# Side-chain changes in a minibinder against a BolA family transcriptional regulator

The target was a bacterial BolA family transcriptional regulator.

Target sequence: MAVSLQFVKECIEKSLPGSQVSVRDLVGDGDHLEALVVSEAFEGKGLLEQHKMVFNALGETMKADLHALKLKTYSPSQWEKTKQS

Starting minibinder: GPSLEELIERMMIAMQVLSSYDPEFDETREMMRAMREFVKTPEARRLLAEVERIANRAEEDRAKVKRELRKVGKRVRRKVRKVARKKKKAAQ

Folding the sequences together gives this model.
Amino acid sequence: MAVSLQFVKECIEKSLPGSQVSVRDLVGDGDHLEALVVSEAFEGKGLLEQHKMVFNALGETMKADLHALKLKTYSPSQWEKTKQS
Amino acid sequence: GPSLEELIERMMIAMQVLSSYDPEFDETREMMRAMREFVKTPEARRLLAEVERIANRAEEDRAKVKRELRKVGKRVRRKVRKVARKKKKAAQ
Repeated sequence: MAVSLQFVKECIEKSLPGSQVSVRDLVGDGDHLEALVVSEAFEGKGLLEQHKMVFNALGETMKADLHALKLKTYSPSQWEKTKQS
Repeated sequence: GPSLEELIERMMIAMQVLSSYDPEFDETREMMRAMREFVKTPEARRLLAEVERIANRAEEDRAKVKRELRKVGKRVRRKVRKVARKKKKAAQ
């Protein structure tokens, strides 16, 4: 069953309130999603912990398919630096 | 020490980081199945621990982290593909 973009977005927003969440379908088939997440909760954390926090927000059923969802995670400080590169 | 379940979860998260930052990671069902088998092997522990070390740094330069992850990811992809081929032959 394909995972909806709205489901992913809402799960992340609920668990990480105030975060900027954008989800897109990379192929158009509903099975290859990418989420961009900018969150203050990510400040001072490495990339691995940032990704873990997102997958914890999506719940246990998503853990079996962790490699099927691509993630781009940034703290607000990190996000601002991407604009200067 | 960590349980087997905890170790597998760590390795699955590390694989997810690699796939997010390496556009050459193949998302076919065969590749996903091989990835799931690879993370259970002792060989994977060493490679994925290197991923964790790179990805755990609070690195401001995300381009540097991406470059390092792609180098390790290339090695991991080769091993995962080898697992996929061996499993296919053993099933015949």

All structures and binding outcomes here were predicted by computation, and none was confirmed by measurement.

## Variant 1: Q16M

Predicted binding by the Q16M variant surpassed that of the starting design. In binder helix 1, Q16 had hydrogen-bonded to target H51 and the backbone of target L69 while lying against F55, L66 and L71. Methionine gave up those bonds and rested on target H51, F55 and L71. Binder E9 and I13 also reached target F55, although E9 lost its salt bridge to target K63. This largely hydrophobic patch probably suited a nonpolar side chain better than an amide. Q16M was carried forward as the running best.

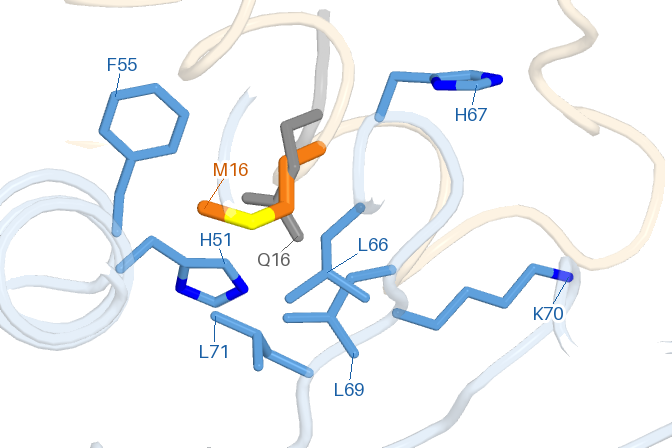
Q16M is shown with the old side chain in gray, the new one in orange, and target residues including H51, F55, L66 and L71 in blue. Only one of the repeated predictions is pictured each time, with dashes for its possible hydrogen bonds; a bond that most other predictions lack is treated as absent in the text.

## Variant 2: D26E

Predicted affinity for the D26E variant stayed about level with the running best. D26, in a binder loop, had only grazed target H32, and the longer glutamate found no lasting partner. Binder R62 gained contact with target L47 and lost a hydrogen bond to target Q50. Exchanging acids at the fringe of the interface seemed to matter little, and D26 was retained.

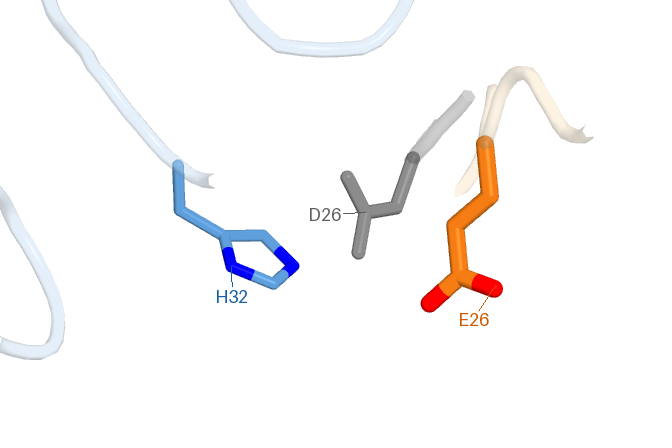
D26E is shown near target H32.

## Variant 3: V17Y

When V17Y was put into the binder, modelled affinity for the target fell sharply. V17 in helix 1 had sat against target H51. The tyrosine variant could not be placed reliably on the target, so its contacts were unknown. A large aromatic ring may not have fitted the space occupied by a compact valine. The change was dropped.

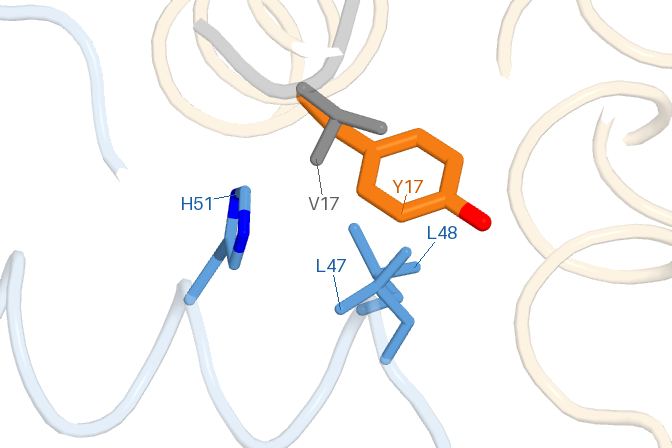
V17Y is shown with target L47, L48 and H51.

## Variant 4: A55M

Against the running best, A55M likely lost on predicted binding. A55 in binder helix 3 had formed backbone-to-backbone hydrogen bonds with target L47 and L48 and had touched L48. Methionine preserved all of this and added contact with L47, so the contacts alone did not explain the loss. Where backbones approach so closely, a longer side chain may be accommodated only with strain. Alanine stayed.

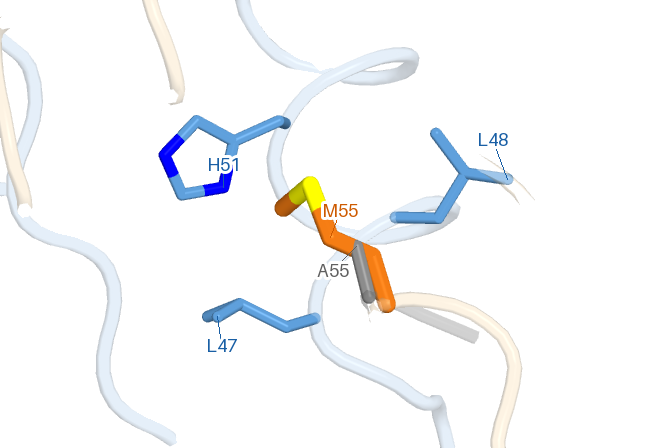
A55M is shown beside target L47, L48 and H51.

## Variant 5: S20K

Computed binding by the S20K variant trailed far behind that of the running best. S20 in binder helix 1 had nestled against target L71 and hydrogen-bonded to its backbone. Lysine merely brushed target H51 and L71, and binder R62 lost its hydrogen bond to target Q78. A long, charged side chain apparently could not replace a small hydroxyl working at short range, and serine was kept.

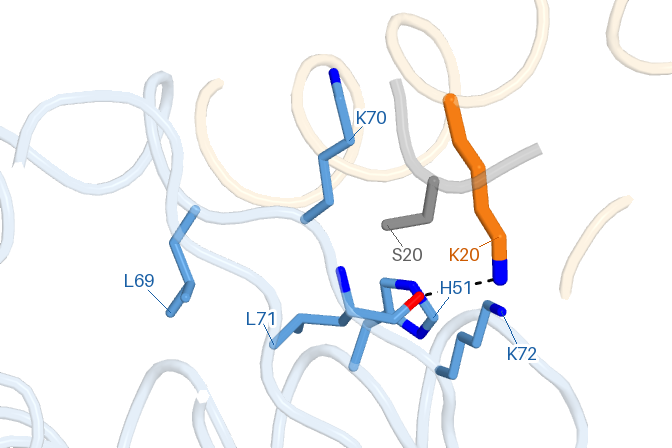
S20K is shown with target H51, L69, K70, L71 and K72.

## Variant 6: A58Q

Predicted affinity for the A58Q variant was essentially unchanged. Binder loop residue A58 had skimmed the target loop at G44, K45 and G46, while glutamine skimmed only G44. Contacts appeared between binder R29 and target H67 and between binder R62 and target Q78, without evident benefit. The position seemed open enough to accept a longer polar group. The running best remained Q16M.

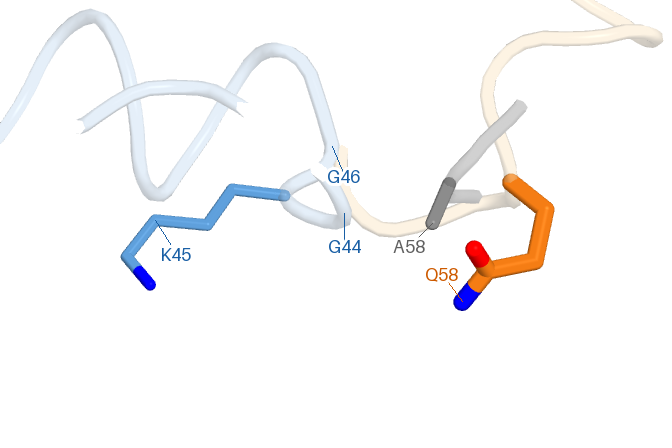
A58Q is shown next to target G44, K45 and G46.

## Variant 7: R75E

With R75E in the binder, expected affinity for the target held. Neither arginine nor glutamate at this helix 4 position engaged the target consistently, which probably explained why a charge reversal was tolerated. Elsewhere, binder M12, R29 and R62 picked up contacts with target L66, H67 and L47, respectively. The change was not carried forward.

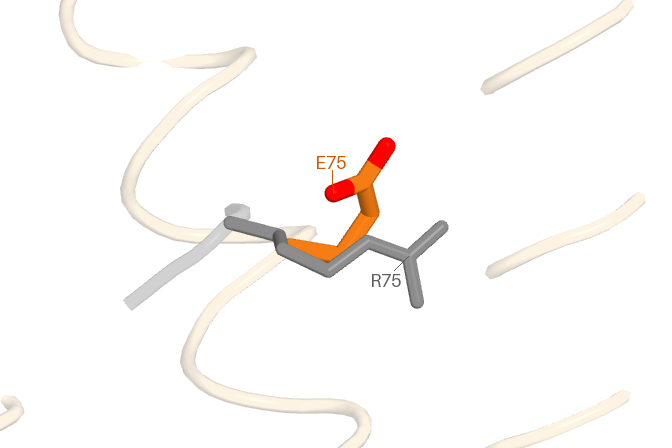
R75E is shown with no target residue close enough to be drawn.

## Variant 8: E27I

Against the running best, E27I likely won on predicted binding. This binder loop position leaned on target H67 both before and after the change. Binder M12 gained contact with target L66, while binder R62 gained contact with target Q78 and lost its hydrogen bond to Q50. Isoleucine may have covered the histidine ring without the cost of drawing a carboxylate partly out of water. Q16M+E27I became the running best.

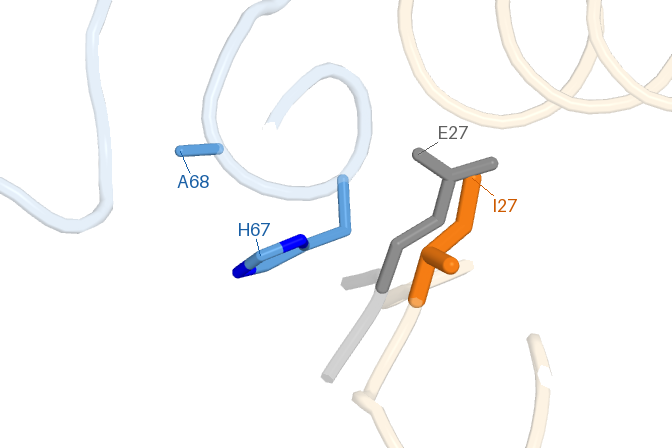
E27I is shown with target H67 and A68.

## Variant 9: I27L

Modelled binding by the I27L variant resembled that of the running best. Leucine lay against target H67 as isoleucine had, and binder R29 formed a salt bridge with target D31 that brought no clear advantage. The tie suggested that hydrophobic character mattered more at this loop position than the exact branching of the side chain. I27 was retained.

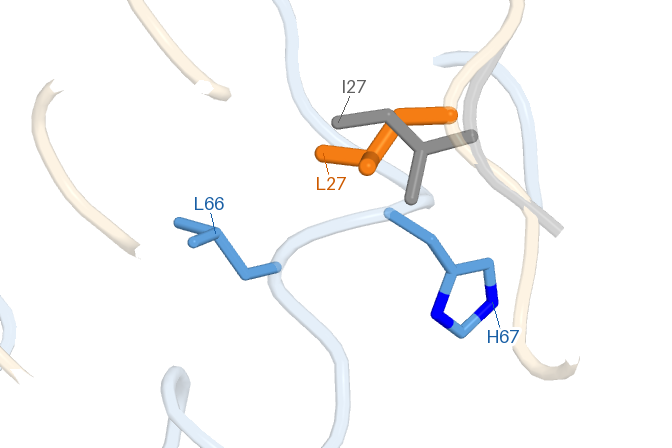
I27L is shown beside target L66 and H67.

## Variant 10: V17H

Predicted affinity for the V17H variant went down steeply. In the running best, binder V17 touched target L48 and H51. Histidine kept those contacts, reached target L47 and hydrogen-bonded to H51, but binder M12, on the same helix, lost hold of target K63 and L66. Together with V17Y, this suggested that a ring was too bulky here and disturbed the seating of helix 1, whatever it gained locally. Valine stayed.

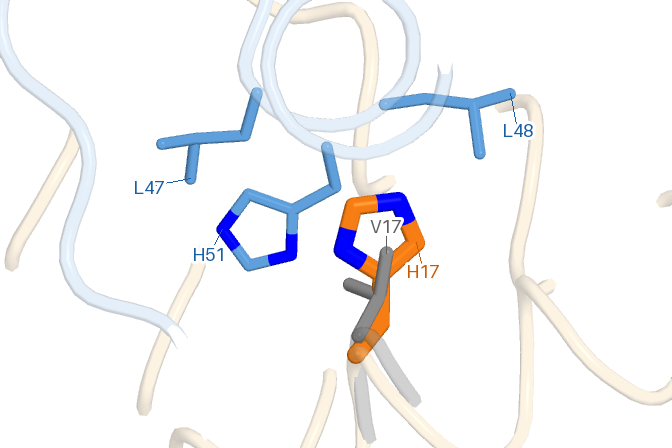
V17H is shown with target L47, L48 and H51.

## Variant 11: M12N

When M12N was introduced, computed affinity for the target fell. M12 in binder helix 1 had stretched across target F55, K63 and L66, whereas asparagine reached only L66. The shorter, polar side chain probably left the phenylalanine ring and the aliphatic part of the lysine less well covered. Methionine was kept.

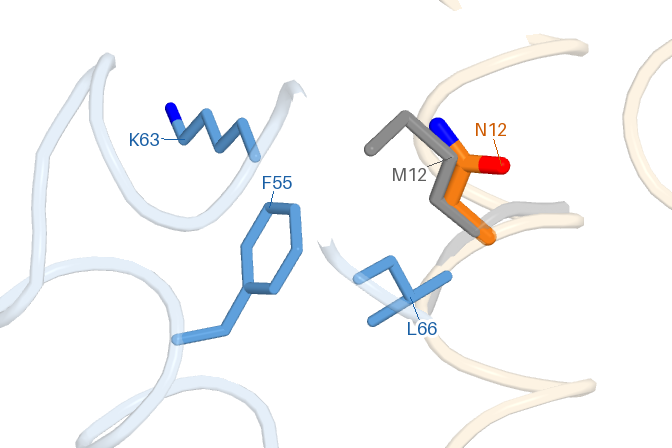
M12N is shown with target F55, K63 and L66.

## Variant 12: A55R

Against the running best, A55R was predicted to lose heavily on binding. Binder A55 had held helix 3 against target L47 and L48 through backbone hydrogen bonds. No dependable bound arrangement emerged with arginine. Since uncharged methionine had also done worse, size was a plausible cause, perhaps aggravated by placing a charge beside the target's leucines. The change was discarded.

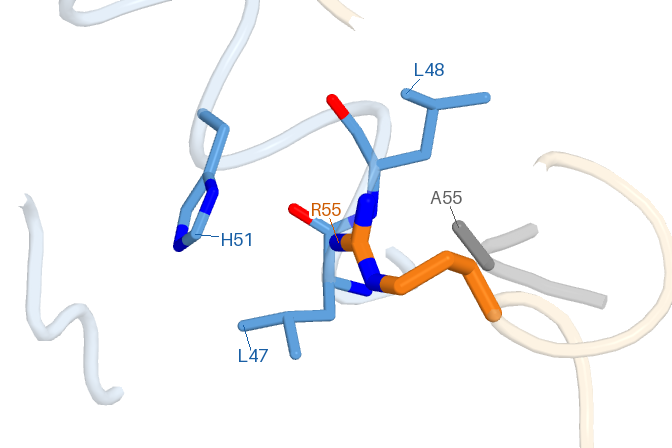
A55R is shown near target L47, L48 and H51.

## Variant 13: Y21V

Predicted binding by the Y21V variant exceeded that of the running best. Y21 in binder helix 1 had contacted target L47, H51 and K72, yet valine only just reached L47. Its neighbors rearranged: binder V17 gained target L47, and binder S20 switched its hydrogen bond from the target L71 backbone to H51. Binder R62 also regained its bond to target Q50. In exchange, binder M16 lost contact with target H51, and binder S19 lost its backbone hydrogen bond to target K70.

Removing the ring may have let the helix settle more comfortably, although these mixed gains and losses did not establish a cause. Q16M+E27I+Y21V became the running best.

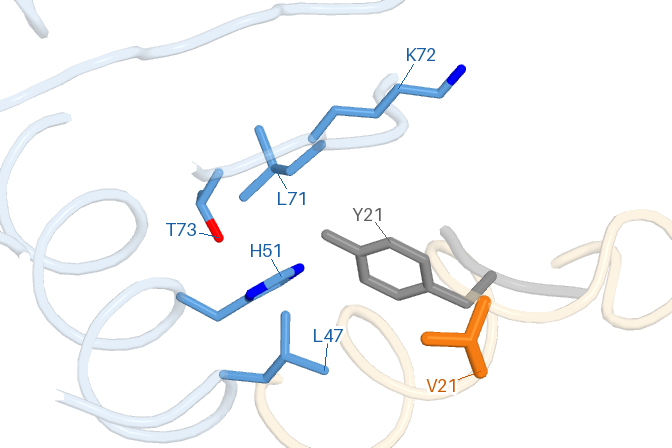
Y21V is shown with target L47, H51, L71, K72 and T73.

## Variant 14: D26E

Predicted affinity for the D26E variant, this time built on Q16M+E27I+Y21V, stayed about the same. Neither acid made a persistent target contact from this binder loop, and no contacts shifted elsewhere. As before, the extra methylene appeared to offer nothing, and aspartate remained.

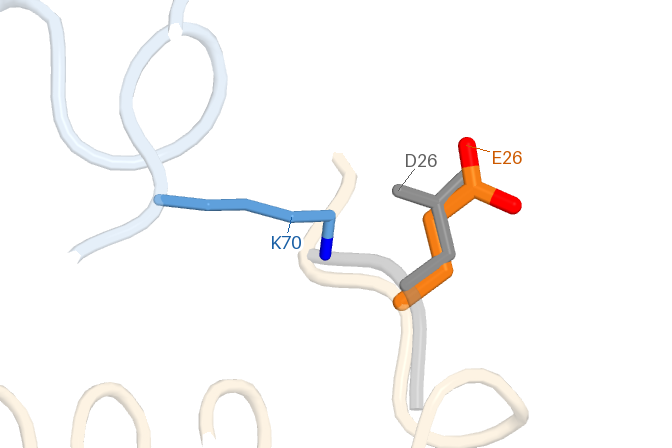
D26E is shown near target K70.

## Variant 15: A55W

Putting A55W into the binder greatly lowered modelled affinity for the target. Alanine had still been bonded to the backbone of target L47 and L48, while the tryptophan variant gave no trustworthy model of the complex. Methionine, arginine and tryptophan differ widely in chemistry but are all much larger than alanine, which pointed to limited room at this spot on helix 3. A55 was kept.

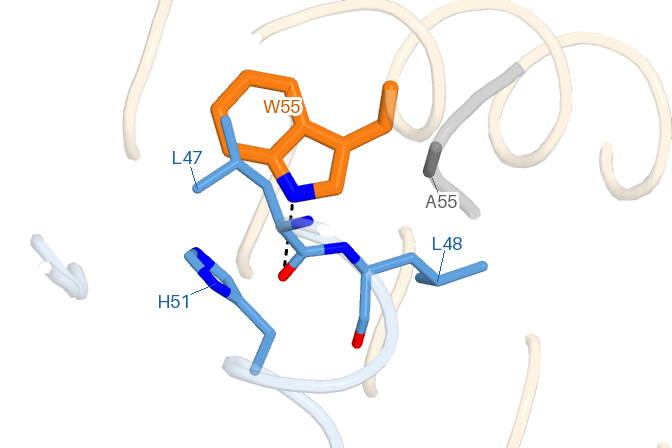
A55W is shown beside target L47, L48 and H51.

## Variant 16: A58V

Against the running best, A58V likely tied on predicted binding. Binder A58 by now rested on target K45, and valine extended that contact to G44. Meanwhile, binder R62 lost its hydrogen bond to target Q78. These effects may have offset each other, though the earlier tie with glutamine suggested that this loop position was simply permissive. The change was not adopted.

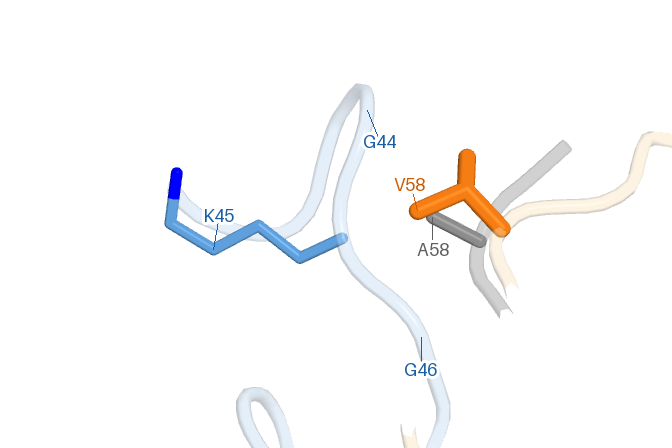
A58V is shown with target G44, K45 and G46.

## Variant 17: L69R

Computed binding by the L69R variant fell well short of that of the running best. Binder L69, in helix 4, had made only glancing contact with target L47, as did arginine. The differences lay elsewhere: binder A55 lost its backbone hydrogen bond to target L47, binder A58 left target K45, and binder R62 came away from L47. Binder V17 did gain target L48. The leucine may have supported the helical packing that presented these residues, a role poorly suited to a long, charged side chain. It was retained.

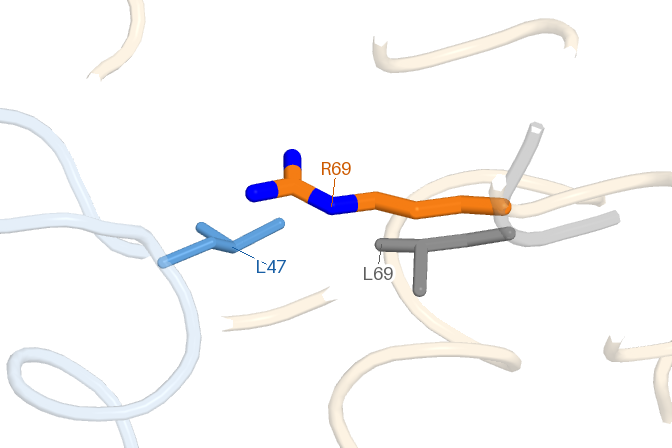
Binder change L69R is shown with target L47.

## The final design and the target's preferences

The best design overall was Q16M+E27I+Y21V. Its predicted binding was far better than that of the starting design, and its interface was modelled with confidence.

Final sequence: GPSLEELIERMMIAMMVLSSVDPEFDITREMMRAMREFVKTPEARRLLAEVERIANRAEEDRAKVKRELRKVGKRVRRKVRKVARKKKKAAQ

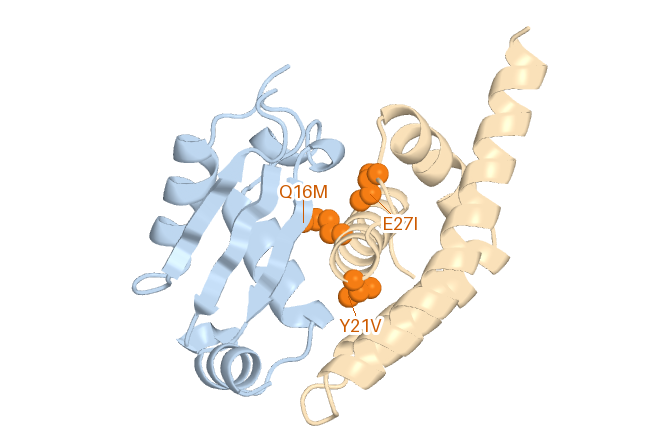
The whole final complex is shown with the target in pale blue, the binder in pale orange, and the side chains that differ from the start as orange spheres.

The predictions favored a binder whose helix 1 laid nonpolar side chains over the target's hydrophobic surface. Methionines at binder positions 12 and 16 together covered target F55, L66 and L71, and each outperformed an amide. Binder I13 added contact with target H51, K52 and F55, and binder E9 formed a salt bridge with target K63. Near target L47 and H51, compact binder residues were favored: valine at 17 and 21, and a hydrogen-bonding serine at 20. At binder position 27, isoleucine or leucine suited target H67.

Beyond helix 1, the predictions favored alanine at binder position 55, where the backbone bonded to target L47 and L48, and leucine over arginine at binder position 69. Binder R62 hydrogen-bonded to target Q50, Q78 and the T73 backbone, although it, like E9 and I13, was never varied.

The predictions disfavored rings at binder positions 17 and 21, lysine at 20, asparagine at 12, bulk at 55 and arginine at 69. The changes tried at 26, 58 and 75 made little difference. Overall, added contacts were an unreliable guide to predicted affinity, and matching side-chain size and polarity to the local surface appeared to matter more.